Antibody Fv edits against an acyl-ACP thioesterase hotdog domain protein

The target, an acyl-ACP thioesterase N-terminal hotdog domain-containing protein from Flavobacteriia: MFEKKIRVQQSDLDQLEHVNNVKYVDWVQDIALEHWNKKAPLEMQEKWVWVMTKHCIEYRKASFLGNTISVKTYLESSNGAMATRIVEFYNESDNKASVTSTTSWCLLDASTFKPKRIPEDVSAVFIE

The starting Fv, heavy and light variable domains: VH: EVQLQQSGAELVKAGASVKLSCPASGLDLTNYSVHWVKQRPEQGLEWIGRIFFDEGKTKFDPKFQGKATITADTSSNTAYLQLSSLTSEDTAVYYCARTYAGAFAYWGQGTTLTVSS VL: DIQMTQSSSSFSVSLGDRVTITCKATEDISDHLAWYQQKPGSAPRLLISGASKLQTGVPSRFSGSGSGKDYTLSITSLQTEDVATYYCQQVLGLSSTFGGGTKLEIK

Backbone model:
């Protein structure tokens, strides 16, 4: 489990003055990259790159200016070269996610850009 | 049981070169890095460098740039360390290691190199 | 380049003592720290990865802690077989670097 908090800024809002749905897409990519960059040694980051192949996102409840959003993410599963990531957005102290994301990621060799079976130590960096 | 069975001790004259081997048995190297570590008598551990085993890309500590060369032979599942222009300062035990999530989880038994004048 | 410092090069200790070995990095290494035990004539042995994750087969009297730049290896109820040199290592950067080592000697 990897987490961070985001304070909603004016620039995050749409014309209806709630968090823009597109902004959540940015935040999903940001926390996925942060999780990898924080947990993987730089040598591993040099060897491997992740490419997103699918993104499903559900918007259940709006969030507003000044709200603090807790973002939680983890790998749900992996098979071959593919991994599935969950990202959950919790507004303030709510116990149900306002927005949930499921993303599919393919591991590529950074030098050839060819898919590679996820090595055990690569998947291990996402598991405590 | 040693999954990285390093080559035997070497006695080599100053000014020569030597190539040390690190064959793996029962241990996959393909998608991992292999590292080399130097330890002079009664001294600490010094990182020399590493290789991405499958693609051959290397990185070295600046102190070993120009001194050390690291190669891999995927067909024999073996990594190599070559040291050039040997001096008495190169007399040491040399270890190879394979990582697991960055930590050196698998170590060879070490190869003792003695450089004679 | 991330440098690792172990402040004590040696400790004289008694059997049964709690021993704490410290290691400091020049930068935040985000728990990318390993601890090794080395006995004379042998290769190093990985004890702890990820700052606190005890490796299989390592006695439970060993533990690791710390965060950021400051890390510790603790040994409770020291045994005679724990006479060794202990090294920390950062495994975050492109160049892996070791601390200078801390030798334990039983008095």
């Amino acid at each position: 489990m990897f987490e961070k908090k985001i304070r909603v800024q004016q620039s995050d809002l749409d014309q209806l003055e709630h968090v823009n749905n597109v902004k959540y897409v940015d935040w999903v990519q940001d926390i996925a990259l942060e999780h990898w960059n924080k947990k993987a040694p730089l040598e591993m980051q040099e060897k491997w790159v992740w490419v997103m192949t699918k993104h499903c996102i559900e918007y259940r409840k709006a969030s507003f200016l000044g709200n603090t959003i807790s973002v939680k993410t983890y790998l749900e599963s992996s098979n071959g070269a593919m991994a599935t990531r969950i990202v959950e957005f919790y507004n303030e102290s709510d116990n149900k996610a306002s927005v949930t994301s499921t993303t599919s990621w393919c591991l590529l060799d950074a030098s050839t850009f060819k898919p590679k079976r996820i090595p055990e130590d690569v998947s291990a960096v996402f598991i405590e | 049981e040693v999954q990285l069975q390093q080559s035997g001790a070497e006695l080599v004259k100053a000014g020569a070169s030597v190539k040390l081997s690190c064959p793996a048995s029962g241990l996959d190297l393909t998608n991992y890095s292999v590292h080399w570590v130097k330890q002079r008598p009664e001294q600490g551990l010094e990182w020399i460098g590493r290789i991405f085993f499958d693609e051959g890309k290397t990185k070295f500590d600046p102190k070993f740039q120009g001194k050390a060369t690291i190669t891999a032979d995927t067909s024999s599942n073996t990594a190599y360390l070559q040291l050039s222009s040997l001096t008495s300062e190169d007399t040491a035990v040399y270890y190879c290691a394979r990582t697991y999530a960055g930590a050196f989880a698998y170590w060879g038994q070490g190869t003792t190199l003695t450089v004679s004048s | 380049d991330i440098q690792m410092t172990q402040s004590s090069s040696s400790f004289s200790v008694s059997l049964g003592d709690r021993v704490t070995i410290t290691c400091k990095a020049t930068e935040d290494i985000s728990d990318h720290l390993a601890w090794y035990q080395q006995k004379p004539g042998s290769a190093p042995r990985l004890l702890i990865s990820g700052a606190s994750k005890l490796q299989t087969g390592v006695p439970s009297r060993f533990s690791g802690s710390g965060s950021g730049k400051d890390y510790t290896l603790s040994i409770t109820s020291l045994q005679t077989e724990d006479v060794a040199t202990y090294y920390c290592q950062q495994v975050l950067g492109l160049s892996s670097t070791f601390g200078g080592g801390t030798k334990l000697e039983i008095k």

The site combines a helical stretch of the target around K38 to K47, the strand residues W48 and D109, and a region from K116 to A124 that runs from loop into helix. At the start, heavy-chain CDR-H1 and CDR-H2 make polar contacts with target E43, E46, K47 and K116, CDR-H3 lies against target E120, D121 and A124, and the light chain meets target K38 to L42. Numbering is sequential along each chain and follows no antibody scheme. None of these antibodies has been made or assayed; all structures and outcomes are computed.

1. Heavy-chain H35Y+Y100K is predicted to be strongly deleterious. In the starting design, H35 in CDR-H1 hydrogen-bonds to target E43, and Y100 in CDR-H3 rests against target E120, D121 and A124. The variant has no reliable modelled placement, so its contacts are unknown. Crowding at 35 or loss of the ring at 100 could be responsible, and the starting design is kept.

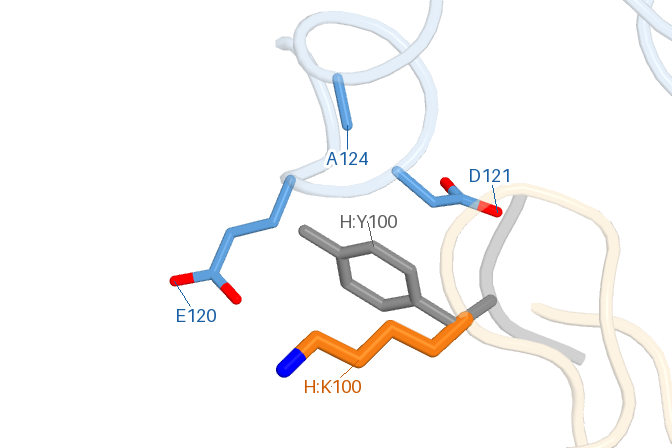
Heavy-chain Y100K, overlaid on the earlier design's pose, beside target E120, D121 and A124, with the old side chain gray, the new one orange and target residues blue. Dashes in these pictures mark polar contacts in a single prediction; the text counts only contacts that most of the models share.

2. With heavy-chain S33D, predicted affinity falls sharply. This CDR-H1 serine hydrogen-bonds to target E43, and the aspartate variant cannot be placed with confidence. A likely reason is that a carboxylate would repel the glutamate to which the hydroxyl can donate a hydrogen bond.

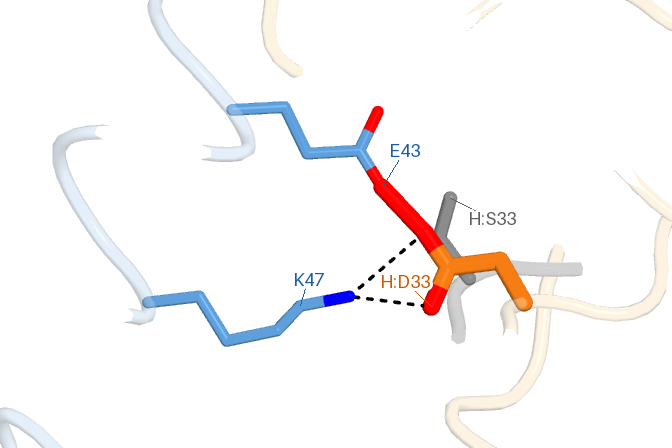
Heavy-chain S33D with target E43 and K47.

3. Heavy-chain Y100F is predicted to be beneficial and becomes the best design so far. Phenylalanine lies against the same target E120, D121 and A124 as tyrosine, so the contacts do not explain the gain. The hydroxyl may cost something to desolvate while adding little to the ring's packing.

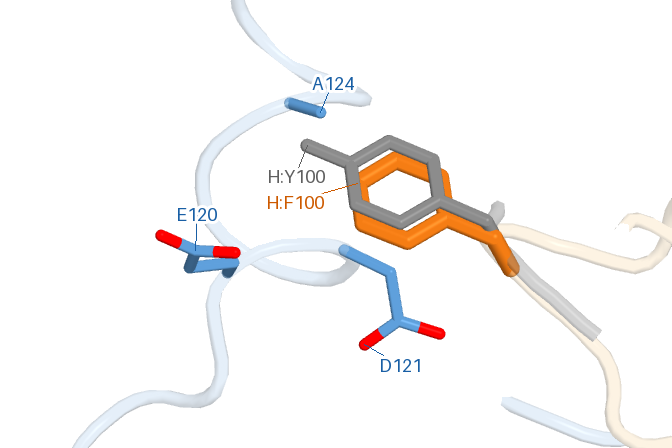
Heavy-chain Y100F with target E120, D121 and A124.

4. Heavy-chain Y32I+R50G is predicted to destabilize the complex severely. Y32 in CDR-H1 leans on target D121, and R50 in CDR-H2 forms salt bridges with target E43 and E46. No dependable pose emerges for the variant. Taking a positive charge away from these glutamates is plausibly costly, but the loss of the ring at 32 may also contribute.

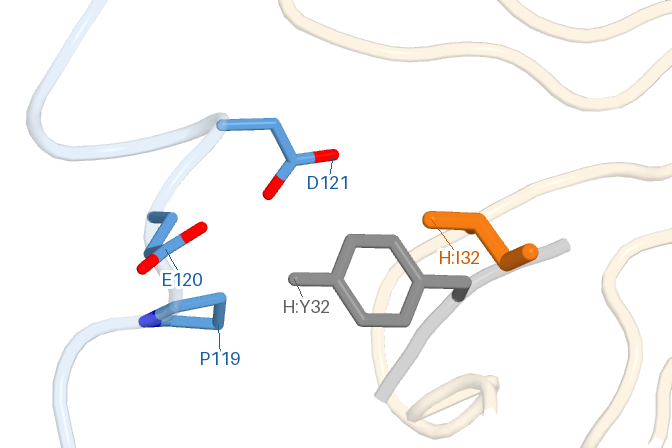
Heavy-chain Y32I with target P119, E120 and D121.

5. Light-chain L92W is predicted to be neutral and is not kept. This CDR-L3 position retains its backbone-to-backbone hydrogen bond with target L42, and tryptophan adds packing against target P41 and L42. The hydrogen bond from light-chain H32 shifts from the backbone of target K38 to that of K39. There appears to be room for a large side chain here, with no clear reward.

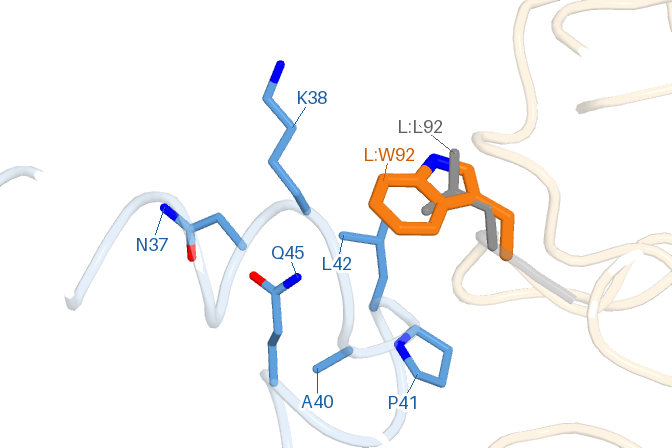
Light-chain L92W with target K38, A40, P41 and L42.

6. Heavy-chain Y32D is far less likely to bind, by the model. The tyrosine's contact with target D121 gives way to an uncertain pose. The edit removes a ring and probably puts a negative charge next to target E120 and D121, and both changes could hurt.

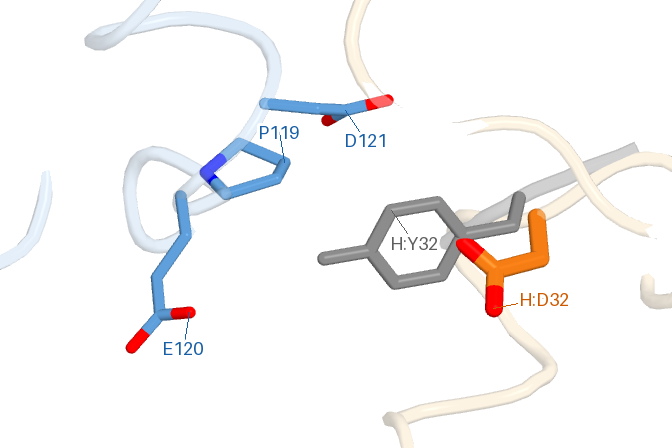
Heavy-chain Y32D with target P119, E120 and D121.

7. Predicted affinity falls steeply with heavy-chain K57H. The CDR-H2 lysine forms a salt bridge with target E46, which a shorter, mostly uncharged histidine is unlikely to reproduce. The variant cannot be positioned reliably, however, so it is unclear whether the bridge accounts for so large a loss.

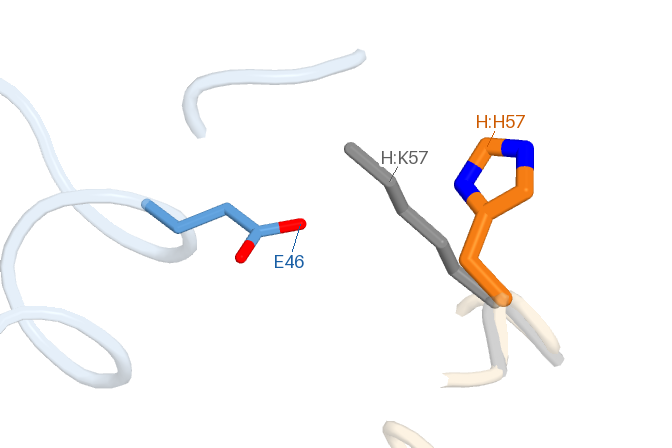
Heavy-chain K57H, overlaid on the earlier design's pose, with target E46.

8. Heavy-chain N31G is predicted to be deleterious. The CDR-H1 asparagine sits against target W48, whereas glycine only grazes W48 and P119. Heavy-chain D54 also loses its salt bridge with target K116. This nonpolar patch seems to need a side chain to cover it, and glycine may loosen the loop as well.

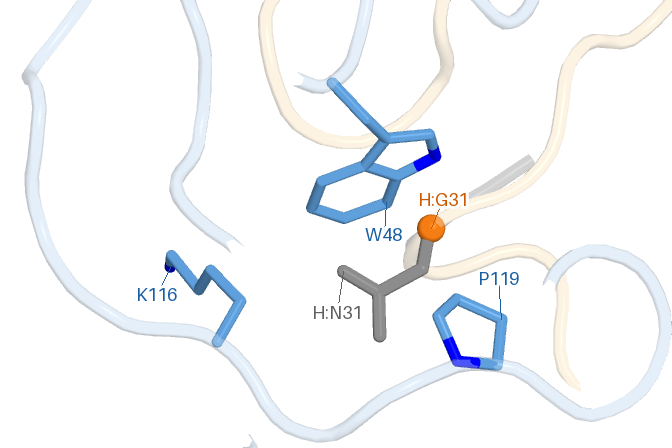
Heavy-chain N31G with target W48, K116 and P119.

9. Light-chain L94I leaves predicted affinity about the same and is not carried forward. Leucine in CDR-L3 contacts target L42 and E46, while isoleucine, branched closer to the backbone, just brushes L42. The exact fit here seems to matter little between these similar side chains.

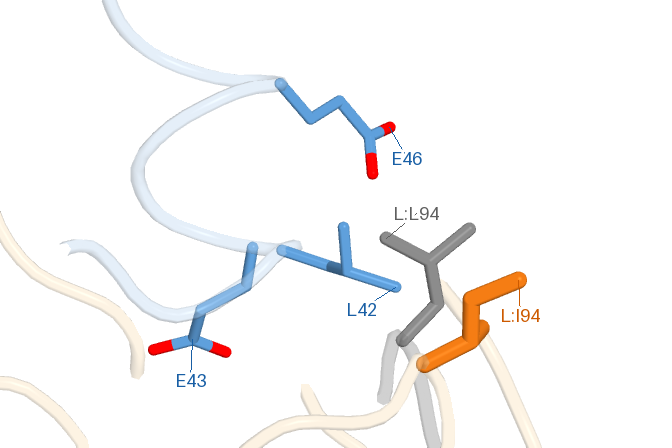
Light-chain L94I with target L42, E43 and E46.

10. Heavy-chain F52W+E55T is predicted to stabilize the complex, and both CDR-H2 edits join Y100F in the best design so far. F52 lies against target E43, E46 and K47; tryptophan keeps E43 and K47. E55 has a salt bridge with target K47 and a hydrogen bond to S111, but also sits near the like-charged D109; threonine makes only marginal contact with any of them. Light-chain L94 gains contact with target E43, while the heavy chain loses the H35 hydrogen bond to E43 and the K57 salt bridge with E46, so neither appears essential in this setting. The larger ring, relief of repulsion near D109, or both may explain the gain.

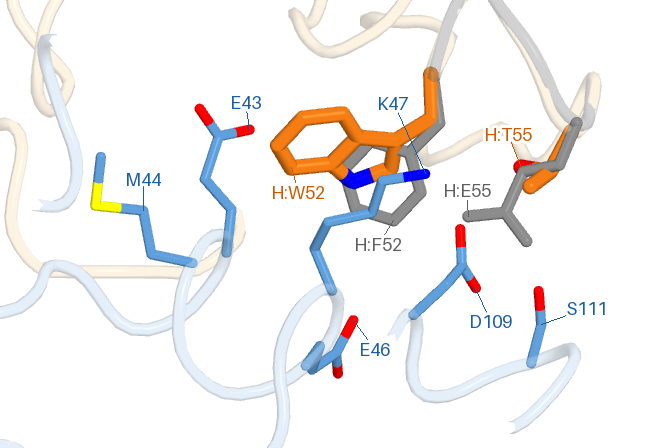
Heavy-chain F52W+E55T with target E43, M44, E46, K47, D109 and S111.

11. Light-chain L92W, now on the updated design, is again predicted to be neutral. As before, it adds contact with target P41 and L42, preserves the backbone hydrogen bond to L42, and moves the light-chain H32 hydrogen bond from target K38 to K39. The extra bulk still brings no evident benefit, and leucine stays.

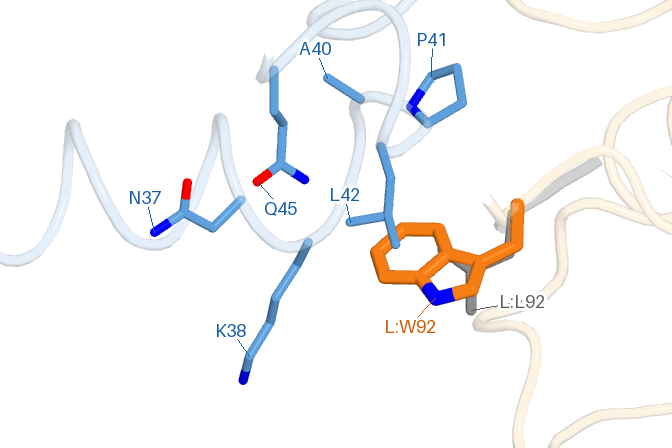
Light-chain L92W with target K38, A40, P41 and L42.

12. Heavy-chain Y32E+K59E is less likely to bind, by the model. Y32 rests on target P119 and D121, and glutamate replaces that packing with a like charge near D121. Position 59 in CDR-H2 has no consistent target contact with either residue. Heavy-chain K57 regains its salt bridge with target E46, and D54 loses its own with K116. Repulsion at 32 is the likelier cause and agrees with Y32D, though K59E is not tested separately.

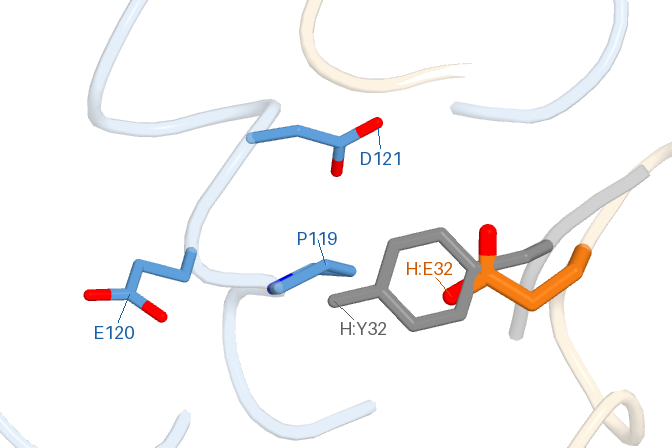
Heavy-chain Y32E with target P119, E120 and D121.

13. Heavy-chain Y32H is predicted to be neutral, so tyrosine is retained. Histidine gives up the contact with target P119 and only skims D121. Set beside the acidic variants, this suggests that avoiding negative charge at 32, and perhaps keeping a ring, matters more than close packing.

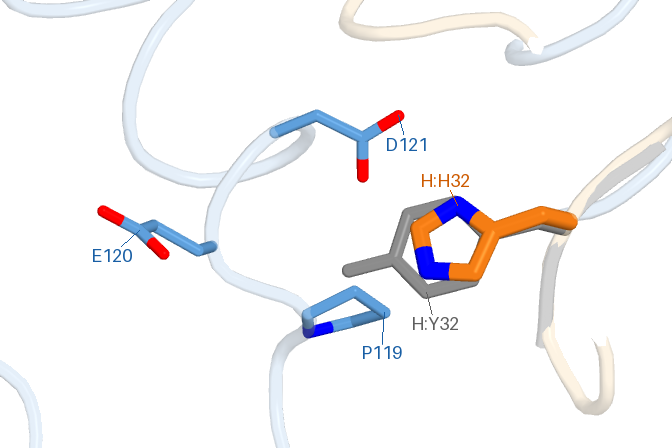
Heavy-chain Y32H with target P119, E120 and D121.

14. For heavy-chain Y32F+F100K, predicted affinity falls a long way. F32 keeps the tyrosine's contacts with target P119 and D121 and adds E120. In place of the ring's packing, K100 forms a salt bridge with target E120, makes a backbone hydrogen bond to D121 and still touches A124. The heavy chain also gains an R98 salt bridge with E120, a T99 hydrogen bond to D121 and N31 contact with P119. These additions do not explain the decline. Loss of the ring at 100 is a plausible cause, although Y32F may share the responsibility.

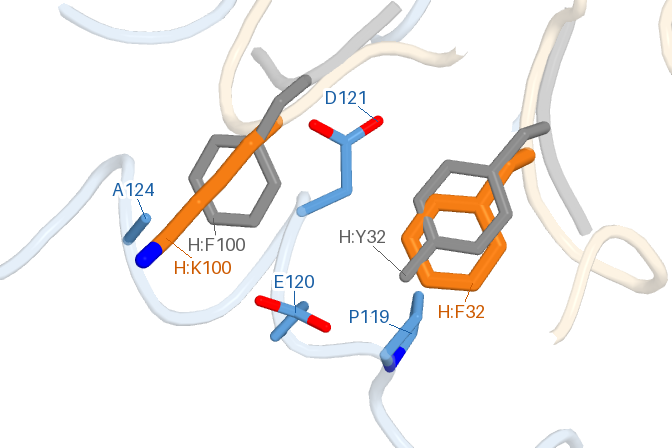
Heavy-chain Y32F+F100K with target P119, E120, D121 and A124.

15. Heavy-chain F100A is predicted to be strongly deleterious. Packing against target E120, D121 and A124 disappears, leaving a backbone hydrogen bond to D121. Heavy-chain T99 gains a hydrogen bond to D121 and N31 reaches P119, while light-chain H32 loses its bond to the target K38 backbone. As a single edit, this is the clearest evidence that the phenylalanine matters, probably because its ring covers the start of the target helix.

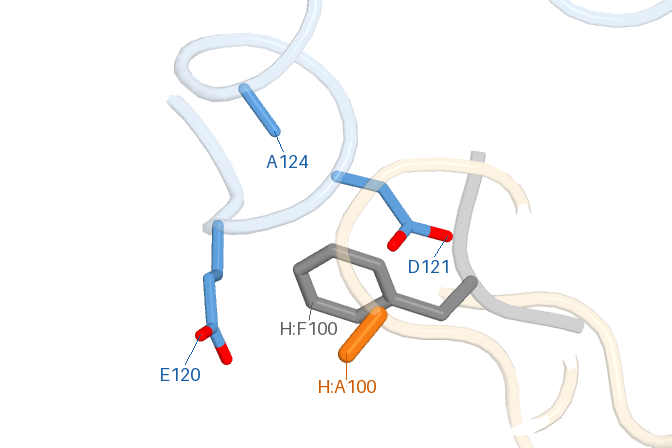
Heavy-chain F100A with target E120, D121 and A124.

16. Heavy-chain F100S+light-chain S30N is predicted to destabilize the complex greatly. Serine at 100 abandons the ring's packing and scarcely reaches target D121. In CDR-L1, S30 only grazes target K38, whereas asparagine lies against it and hydrogen-bonds to its backbone. Given F100A, the missing ring probably dominates, and any benefit of S30N is hidden.

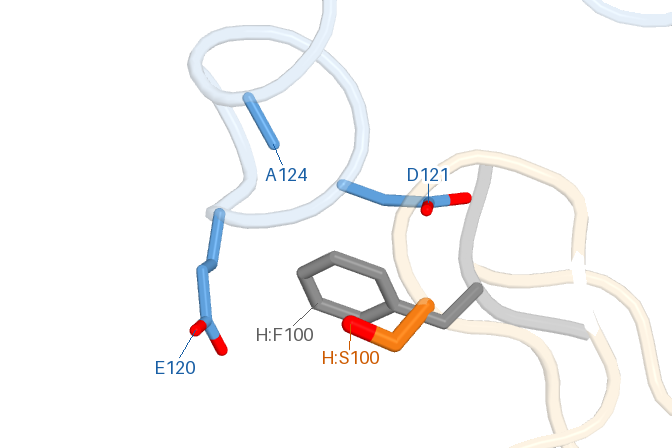
Heavy-chain F100S with target E120, D121 and A124.

17. With heavy-chain N31M+light-chain H32L, predicted affinity rises, and both edits are kept. Heavy-chain N31 touches target W48 and hydrogen-bonds to K116; methionine trades that bond for packing across W48, K116 and P119. Light-chain H32 in CDR-L1 bonds to the target K38 backbone and contacts K39, A40 and P41; leucine keeps only the packing with K39 and P41. Heavy-chain W52 gains contact with target M44 and light-chain L92 with L42, while heavy-chain D54 loses its salt bridge with K116. Nonpolar side chains may suit these prolines, the tryptophan and the lysine stems better, though neither edit can be credited alone.

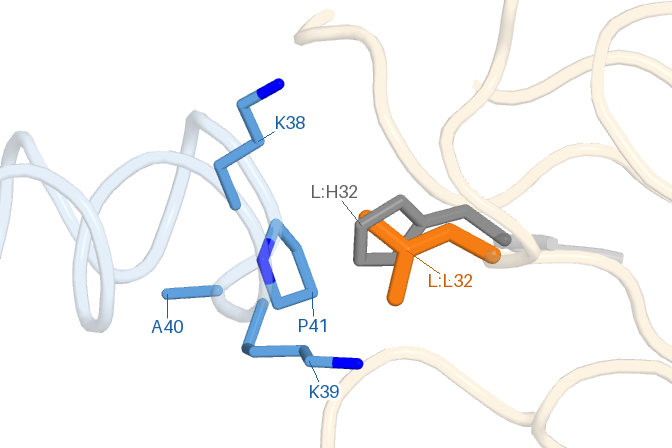
Light-chain H32L with target K38, K39, A40 and P41.

The best design overall carries heavy-chain N31M+F52W+E55T+Y100F and light-chain H32L. It has a confidently modelled interface and is predicted to be far better than the start.

Its sequence: VH: EVQLQQSGAELVKAGASVKLSCPASGLDLTMYSVHWVKQRPEQGLEWIGRIWFDTGKTKFDPKFQGKATITADTSSNTAYLQLSSLTSEDTAVYYCARTFAGAFAYWGQGTTLTVSS VL: DIQMTQSSSSFSVSLGDRVTITCKATEDISDLLAWYQQKPGSAPRLLISGASKLQTGVPSRFSGSGSGKDYTLSITSLQTEDVATYYCQQVLGLSSTFGGGTKLEIK

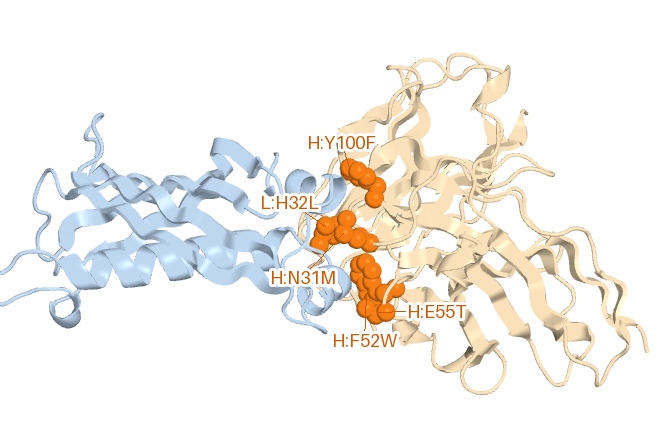
The whole final complex, with the target pale blue, the binder pale orange and the side chains that differ from the start as orange spheres.

The predictions favor an aromatic ring at heavy-chain 100 against target E120, D121 and A124, with phenylalanine ahead of tyrosine. Every variant with a small residue or lysine there does far worse, even when new polar contacts form. They also favor nonpolar cover from heavy-chain M31 over target W48, K116 and P119, heavy-chain W52 over E43, M44 and K47, and light-chain L32 over K39 and P41, although each of these arrives with a second edit.

Around target E43, the favored design keeps the hydrogen bond from heavy-chain S33 and the salt bridge from R50, while heavy-chain D54 pairs with target K47 and an uncharged T55 sits near D109. Heavy-chain 32 accepts tyrosine or histidine, and lysine is preferred to histidine at 57. Light-chain 92 and 94, beside target L42, tolerate the hydrophobic swaps tried without gaining from them. The predictions argue against acidic residues at heavy-chain 32 and 33, glycine at heavy-chain 31, and any loss of the ring at heavy-chain 100.